# Fitting a nanobody to an Aureoumbra lipocalin-family protein

How can one binder satisfy both an oily helical surface and the polar backbone beside it? Nonpolar side chains gain from being covered, but charges and backbone groups shut away from water need new partners. That is the problem at this site on a lipocalin/cytosolic fatty-acid binding domain-containing protein from Aureoumbra lagunensis.

Target sequence: MSDPSYIIGTWRSVAHDGEMDKFFTERGIPFPIRKILTLMADHGEVIFEIKNNELVETEVGTFKNTVKEGRPLDGTKVPFVAPDGVKGMTYYEFSDGMIKIIEVVTEDDQVIHEFKQEGDKVIRKISNSKSGTFFTITLARK

Starting nanobody: EVQLVESGGGLVQAGGSLRLSCVASGITDGSFIIAWYRQPPGNERDWVATISQRETDYADSVKGRFTVSRDNAKNTLYLQMNSLEPEDTATYYCWDWRYKIWGQGTLVTVSS

Modelled complex:
């Protein structure tokens, strides 16, 4: 099994690129929600930890933090609930030299997060598996 | 059960101010995103403002005049409306993206 240690720590979002609005539109996200999600993209803060052999992501919020479901490092799929309430499964994978988090809404409908090291930064690429539409968020250590 | 209830609407003179409330019950914390919409008489609902855990956003027609905020202890969202104009006359609604629910609305009438 891979070594996810490069992602551990506190990261802030410092830039984004790619087809974010197209991605959100493909996901069925309505206009005012797409706008605020885009505003959040460059101002976010996330914490990654390893707890009980799970990769745990915490989104830091102004009012409250959101701790996402831990993803076992052995790739076991666990239930998750998307921000819009849609239920699915999520799992950790290490391939192509990087951490991946896969969110499966249906068999044909997946959102893939890839965390590529780029110097002292990590590029989080988020893609729609069906269309190939993607955007990136640049993470810098806090 | 998730519910949204708006209040604070009423009759106000042009140039005046009003604060609307949206009380959310049954919403657990996390990735909340709630939008304010308004429906002028005889028209469709128009987006006014959105609030998330970290950001706020506004329609151009209300920027600088309206402010959204949240009181977590009361699970209440506020829409502070200043420098009101007759064109702001509408029924105001809050809408929760995650649960896909609307409040029942509160009427704001701005007289000239």
């Amino acid at each position: 099994m891979s070594d996810p240690s490069y992602i551990i720590g506190t990261w802030r979002s410092v830039a984004h690129d790619g087809e974010m609005d197209k991605f959100f539109t493909e996901r069925g996200i309505p206009f005012p929600i797409r706008k605020i999600l885009t505003l959040m993209a460059d101002h976010g803060e996330v914490i990654f930890e390893i707890k009980n052999n799970e990769l745990v992501e915490t989104e830091v919020g102004t009012f409250k933090n959101t701790v996402k479901e831990g993803r076992p490092l052995d790739g076991t799929k666990v239930p998750f609930v998307a921000p819009d309430g849609v239920k699915g499964m999520t799992y950790y994978e290490f391939s192509d030299g990087m951490i991946k988090i896969i969110e499966v809404v249906t068999e044909d409908d997946q959102v893939i997060h890839e965390f590529k090291q780029e110097g002292d930064k990590v590029i989080r690429k988020i893609s729609n598996s069906k269309s190939g539409t993607f955007f990136t968020i640049t993470l810098a250590r806090k | 059960e998730v519910q949204l209830v708006e209040s604070g609407g009423g009759l106000v003179q042009a140039g005046g101010s009003l604060r609307l409330s949206c009380v959310a019950s049954g919403i657990t914390d996390g990735s909340f995103i709630i939008a304010w919409y308004r429906q002028p008489p005889g028209n469709e609902r128009d987006w006014v403002a959105t609030i998330s855990q970290r950001e706020t956003d506004y329609a151009d027609s209300v920027k600088g005049r309206f402010t959204v905020s949240r009181d977590n202890a009361k699970n209440t969202l506020y829409l502070q409306m200043n420098s009101l104009e007759p064109e702001d006359t509408a029924t105001y609604y809050c809408w929760d993206w995650r649960y896909k629910i609307w409040g029942q609305g509160t009427l704001v009438t701005v007289s000239s």

All structures and binding outcomes here are computed, not measured. Residues are numbered sequentially along each chain, not by an antibody scheme. Each mutant is built on and compared with the baseline, the best design up to that point.

## CDR2 and the target's helical face

Is binding enhanced by E to W at position 55 together with T to A at position 56? The binder's E55 lies against target I36, L39 and M40 and hydrogen-bonds to H43, while its T56 only grazes I36 and L39.

Result: Yes, predicted binding is enhanced, and this mutant becomes the baseline. W55 covers target L39, M40, H43 and G44, A56 skims I36, and the binder's R54 gains a salt bridge to target E45. An indole plausibly suits this largely nonpolar patch better than a carboxylate, though the two mutations share the credit.

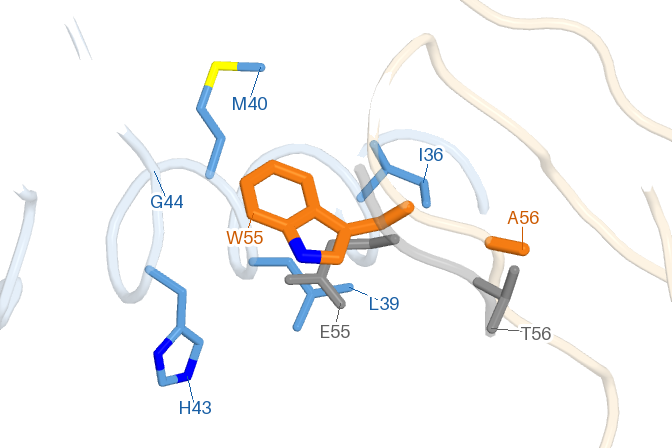
E to W at 55 and T to A at 56, with old side chains gray, new ones orange, and target I36, L39, M40, H43 and G44 blue. Here and below, any dashes link polar atoms that lie close in one sampled model; a bond that most other predictions lack is treated as absent in the text.

Would skipping W to I at position 55 with D to Y at position 57 mean missing a better binder? The binder's W55 spans target L39, M40, H43 and G44, and its D57 forms a salt bridge with target K35.

Result: No, predicted binding declines. I55 touches target I36, L39 and M40 but misses H43 and G44. Y57 rests on K35 and L39 without pairing charges. Reduced coverage, the lost salt bridge or tyrosine's bulk could each contribute.

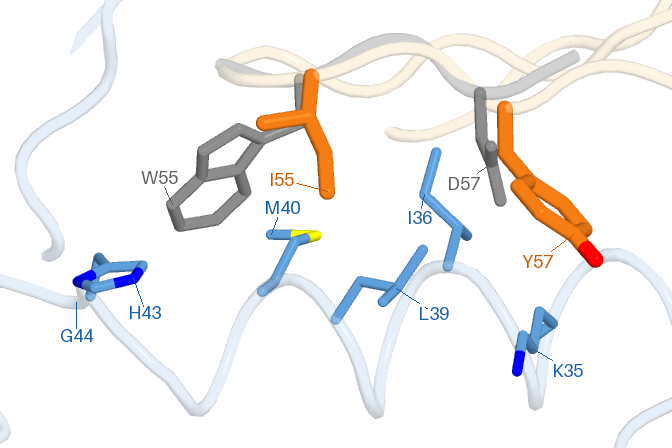
W to I at 55 and D to Y at 57, with target K35, I36, L39, M40, H43 and G44.

Does S to T at position 52 reduce affinity? The binder's S52 only brushes target I36 and F63.

Result: Yes, modelled affinity decreases. T52 and W55 both pack against target I36, while D57 loses its packing on target K35. The contacts give no clear cause, but a branched side chain may crowd this spot.

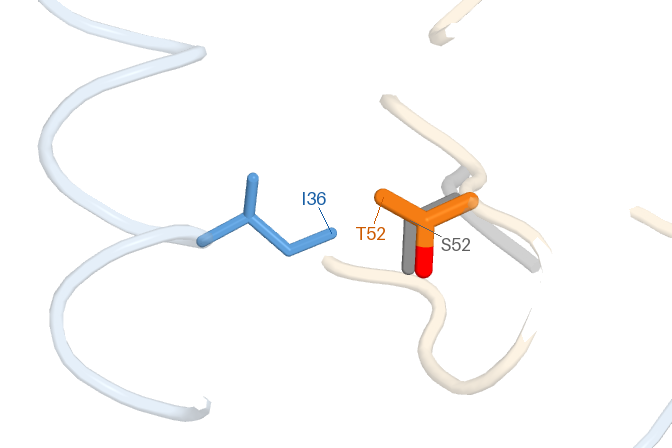
S to T at 52, beside target I36.

## CDR3 and the target's proline-bearing loops

Does W to V at position 95 with R to Y at position 98 strengthen or weaken the complex? The binder's W95 sits on target P30 and I33, and its R98 lies along target V81, P83 and D84.

Result: It weakens the predicted complex greatly, and the nanobody shifts position. V95 hardly reaches target I36, Y98 retains only P83, and the binder's I33, W47 and T50 lose helical contacts. Removing the large ring may undermine the seating, though neither mutation is isolated.

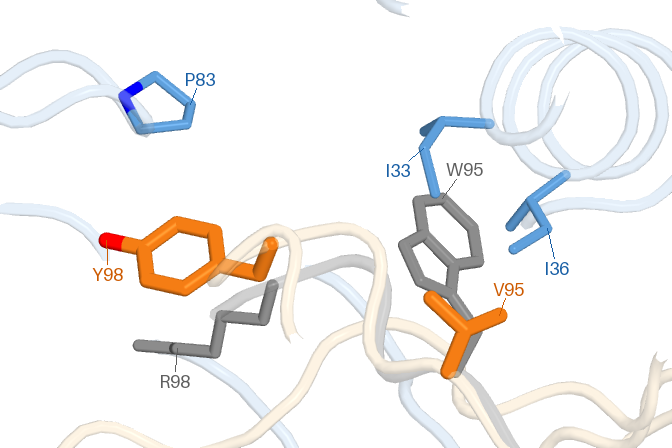
W to V at 95 and R to Y at 98, with target I33, I36 and P83 and the old binder overlaid on the new pose.

## CDR2 between loop and helix

If we introduce Q to L at position 53 and R to K at position 54, should the binder improve? Its Q53 makes backbone hydrogen bonds with target T62 and F63. Its R54 pairs with target E45, bonds to the V60 backbone and touches G61.

Result: No, expect a steep decline. L53 keeps only the T62 bond. K54 touches target G61 and bonds to T62 through backbone, but leaves E45 and V60. Keeping the positive charge appears insufficient to preserve this network, although either mutation could be responsible.

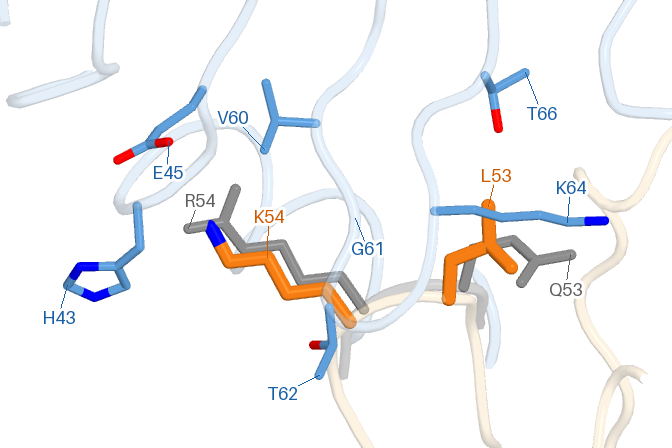
Q to L at 53 and R to K at 54, with target H43, E45, V60, G61, T62, K64 and T66.

Is binding enhanced by Q to G at position 53? The binder's Q53 pairs its backbone with those of target T62 and F63.

Result: No, predicted binding is diminished. G53 scarcely meets either residue, and R54 loses its salt bridge to target E45. Although the missing hydrogen bonds belong to the main chain, the glutamine side chain probably helps hold that chain in position.

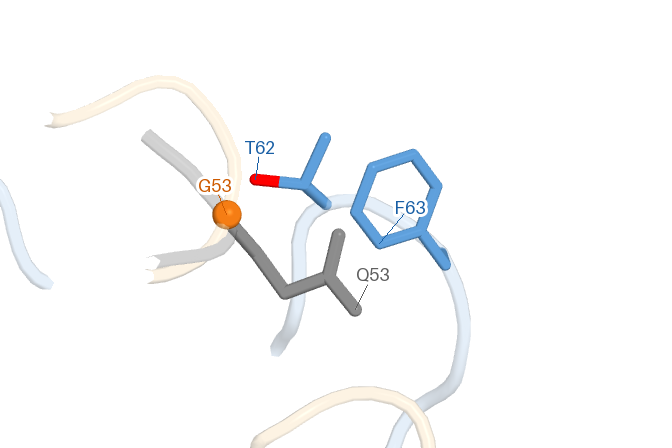
Q to G at 53, with target T62 and F63 and the old binder overlaid on the new pose.

Would leaving out D to V at position 57 mean missing a better binder? The binder's D57 packs against target K35 and forms a salt bridge with it.

Result: Yes, it is predicted to bind better and becomes the baseline. V57 contacts target K35 and I36, while the binder's W47 regains target F31 and its S52 regains I36. An exposed salt bridge often yields little because water already satisfies both charges, so compact nonpolar packing on lysine's hydrocarbon stem and the isoleucine may be worth more.

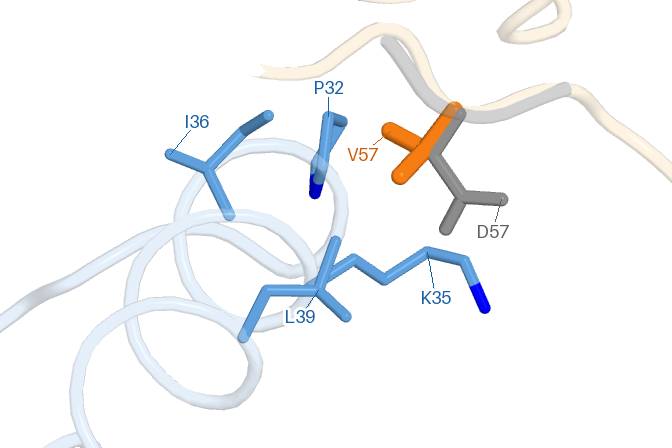
D to V at 57, with target P32, K35, I36 and L39.

Does R to F at position 54 reduce affinity? The binder's R54 engages target E45, G61 and the backbone of V60.

Result: Yes, computed affinity falls sharply. F54 packs on target M40, V60 and G61 but makes neither polar interaction. Nearby, Q53 loses target K64 and W55 loses G44. A rigid ring seems a poor match for this polar edge and may unsettle its neighbors.

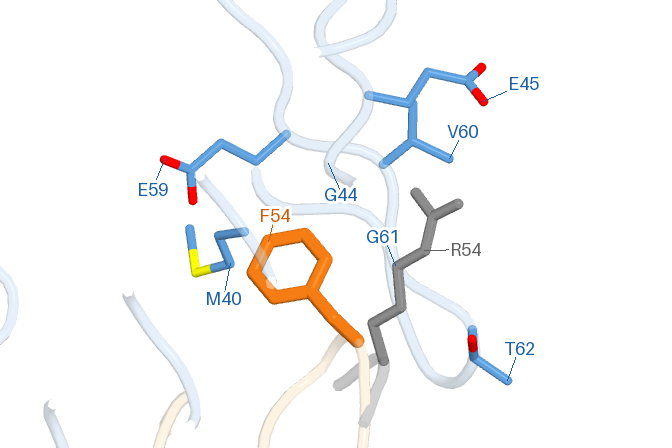
R to F at 54, with target M40, G44, E45, E59, V60, G61 and T62.

## CDR3, CDR1 and the region around target P83

Does R to F at position 98 strengthen or weaken the complex? The binder's R98 rests on target V81 and P83 and hydrogen-bonds to the A82 backbone.

Result: Neither, in the prediction, so the baseline stays. F98 covers target V81, P83 and G85, perhaps trading a hydrogen bond for comparable packing. Elsewhere, a salt bridge appears between binder D29 and target K64, while the one between binder R54 and target E45 disappears.

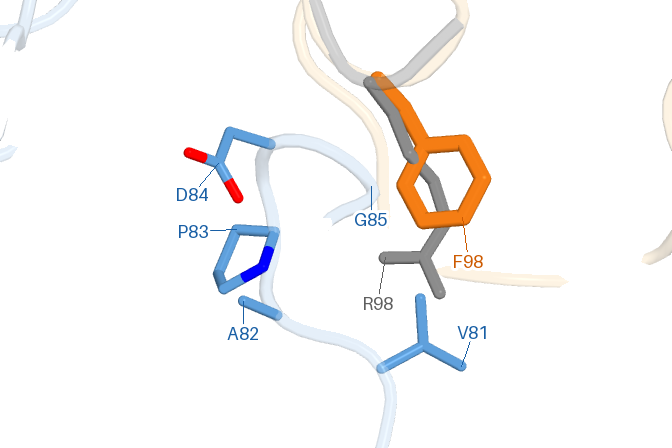
R to F at 98, with target V81, A82, P83, D84 and G85.

If we introduce F to Y at position 32, should the binder improve? Its F32, in CDR1, has no consistent contact with the target.

Result: Yes, improvement is expected, and this mutant becomes the baseline. Y32 hydrogen-bonds to target E59 and packs against E59, T66 and P83. The binder's D29 also gains a backbone hydrogen bond to target K64. The added hydroxyl likely gives the carboxylate a partner and anchors the ring.

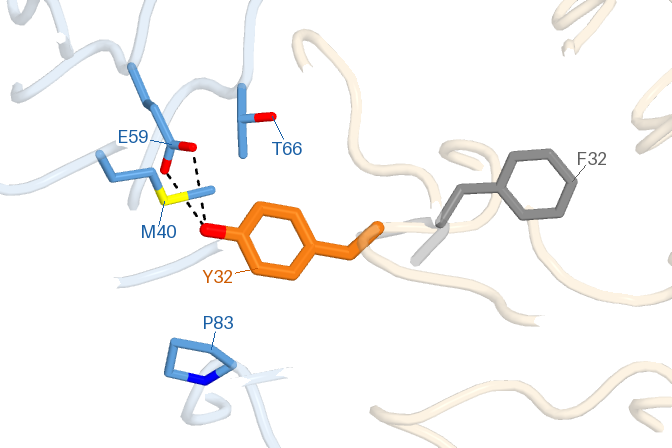
F to Y at 32, with target M40, E59, T66 and P83.

## The target's V60–T66 loop and neighboring surfaces

Is binding enhanced by R to P at position 54? In this baseline, the binder's R54 simply packs on target G61.

Result: No, predicted binding is greatly diminished. P54 just grazes target T62, and the bonds from Y32 to target E59 and from D29 to target K64 vanish. Proline restricts the backbone and lacks an amide hydrogen, so it may distort CDR2. Arginine appears to matter even without its salt bridge.

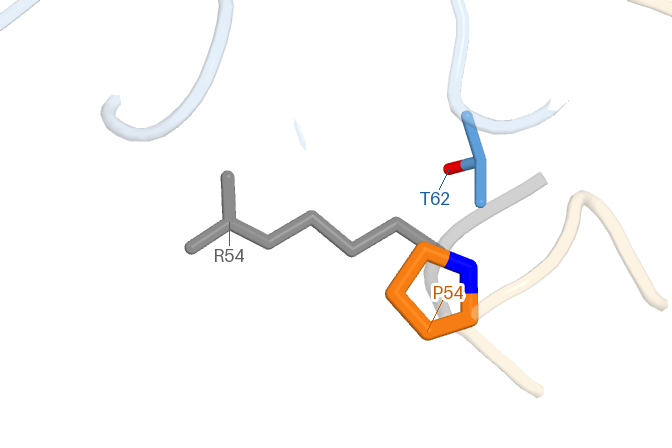
R to P at 54, with target T62 and the old binder overlaid on the new pose.

Would passing over Q to A at position 53 mean missing a better binder? The binder's Q53 makes backbone bonds to target T62 and F63 and leans on K64.

Result: No, modelled binding drops steeply. A53 keeps only the T62 bond, and Y32 and D29 again lose their bonds to the target. As with glycine, removing glutamine's reach seems to loosen the pairing with this loop.

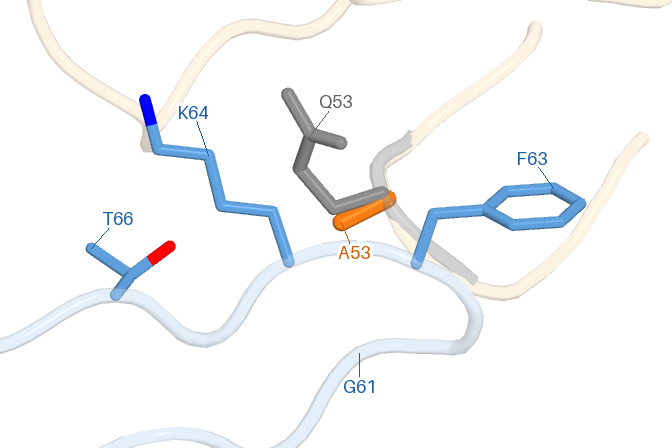
Q to A at 53, with target G61, F63, K64 and T66.

Does S to I at position 52 with W to L at position 97 reduce affinity? The binder's S52 touches target I36, and its W97 stretches across target I29, I33, P83 and D84.

Result: Yes, predicted affinity decreases greatly, and the binder settles differently. I52 meets target M40, L97 meets only L37, and Y32 leaves target E59. Leucine probably cannot link helix and loop as tryptophan does, but threonine at 52 is already unfavorable, so both mutations are suspect.

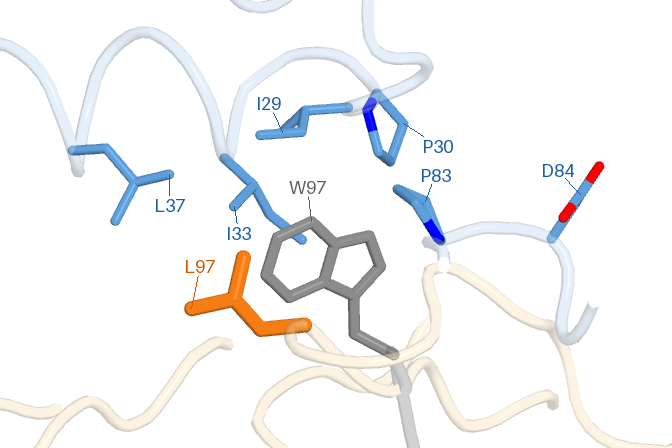
W to L at 97, with target I29, P30, I33, L37, P83 and D84.

Does I to N at position 51 strengthen or weaken the complex? The binder's I51 packs against target F63.

Result: It weakens the modelled complex. N51 finds no lasting partner, and the Y32 and D29 bonds to the target are lost. A polar amide is likely a poor substitute for hydrocarbon beside a phenyl ring.

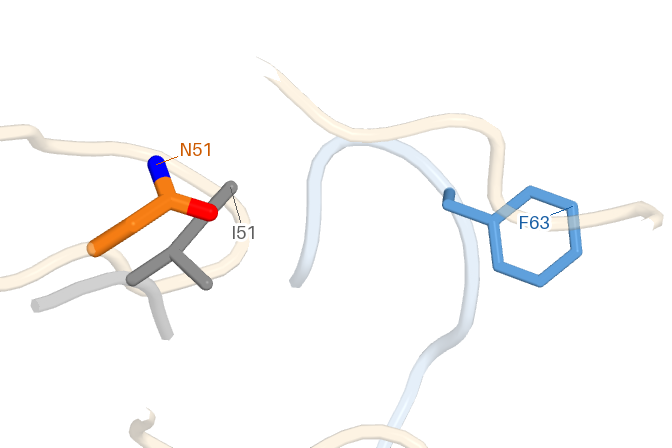
I to N at 51, beside target F63.

If we introduce Q to V at position 53 and W to N at position 97, should the binder improve? Its Q53 engages target T62, F63 and K64, and its W97 covers target I29, I33, P83 and D84.

Result: No, expect a large decline. V53 touches target G61 and keeps the T62 bond but loses F63 and K64. N97 retains only target I33, and Y32 parts from target E59. Two separate footholds shrink together, so the cost cannot be assigned to either.

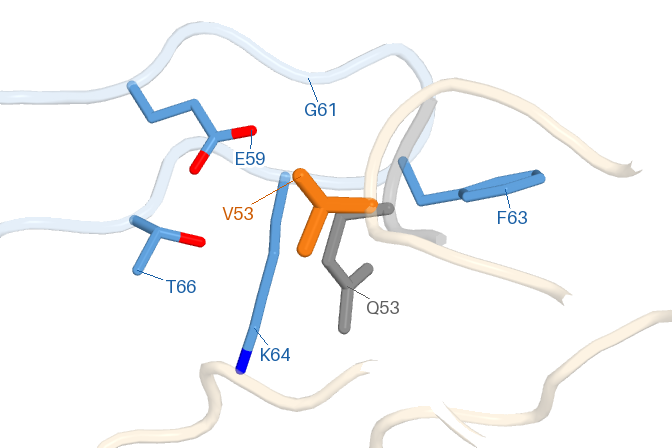
Q to V at 53, with target E59, G61, F63, K64 and T66.

## CDR3 beside target P83

Is binding enhanced by R to S at position 98? The binder's R98 now hydrogen-bonds to the backbone of target P83.

Result: No, predicted binding is essentially unaltered, and the baseline keeps arginine. S98 bonds to the same backbone. With phenylalanine also neutral, neither size nor charge seems important here. This hints that valine at 95 drives the earlier decline seen alongside tyrosine at 98.

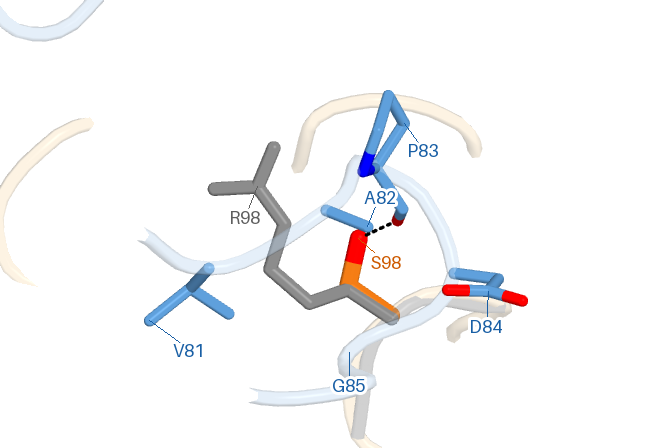
R to S at 98, with target V81, A82, P83, D84 and G85.

## The helical face at target K35

Would omitting V to Y at position 57 mean missing a better binder? The binder's V57 nestles against target K35 and I36.

Result: No, computed binding declines. Y57 keeps K35 but loses I36, and the binder's W47 loses its contact with target K35. The ring may be too bulky to sit where valine does.

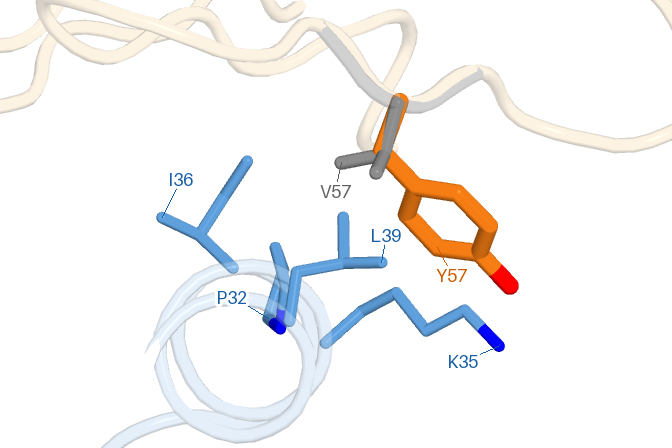
V to Y at 57, with target P32, K35, I36 and L39.

Does V to N at position 57 reduce affinity? Again the binder's V57 starts in contact with target K35 and I36.

Result: Yes, predicted affinity decreases. N57 touches only K35, and the binder's S52 loses target I36. Asparagine is close to valine in size, so its polarity or shape is the likelier problem. Valine is the only residue tried here that packs on both K35 and I36.

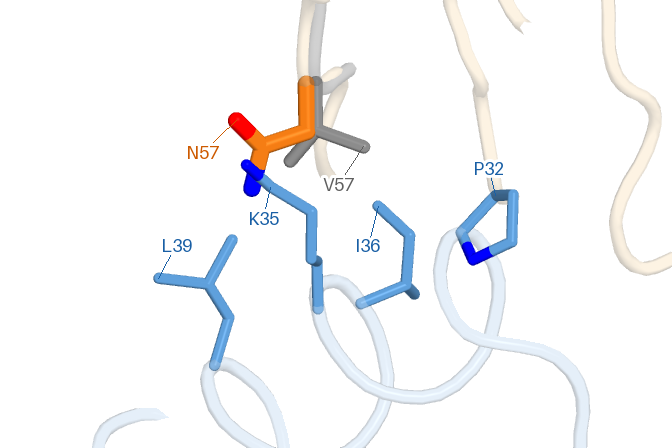
V to N at 57, with target P32, K35, I36 and L39.

## What the target wants from a binder

The best design carries F to Y at position 32, E to W at position 55, T to A at position 56 and D to V at position 57. It is predicted to bind far better than the starting nanobody, with a confidently modelled interface.

Final sequence: EVQLVESGGGLVQAGGSLRLSCVASGITDGSYIIAWYRQPPGNERDWVATISQRWAVYADSVKGRFTVSRDNAKNTLYLQMNSLEPEDTATYYCWDWRYKIWGQGTLVTVSS

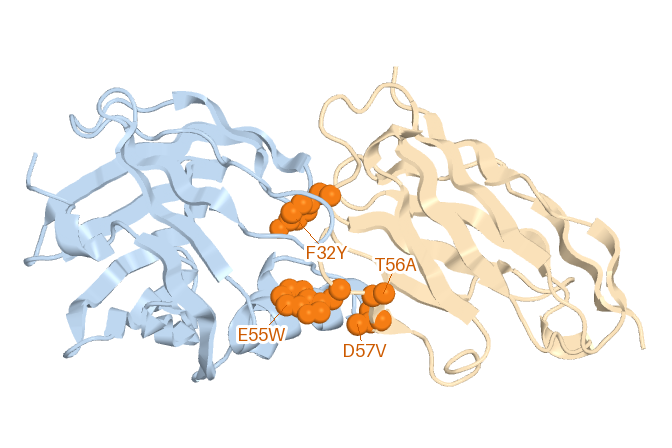
The final complex, with the target pale blue, the binder pale orange and side chains that differ from the start as orange spheres.

On the target's helical face, the predictions favor nonpolar side chains of fitting size: tryptophan at binder position 55, introduced alongside A56, over target L39, M40, H43 and G44, and compact valine at 57 against K35 and I36. Position 52 does best as a small serine. The binder's W47, never varied, covers target F31, P32 and K35. Its W95 and W97 meet target I33, with W97 reaching P83 and D84. Both look worth keeping, though they are changed only in double mutants.

Along the target's V60–T66 loop, the predictions favor binder I51 against F63, Q53 pairing backbones with T62 and F63, and R54 beside G61. Tyrosine at binder position 32 supplies a hydrogen bond to target E59, while position 98 is tolerant.

They disfavor replacing Q53 or R54, enlarging S52, shrinking the interface tryptophans, making position 51 polar, and putting a polar or bulky residue at 57, even one that offers a salt bridge.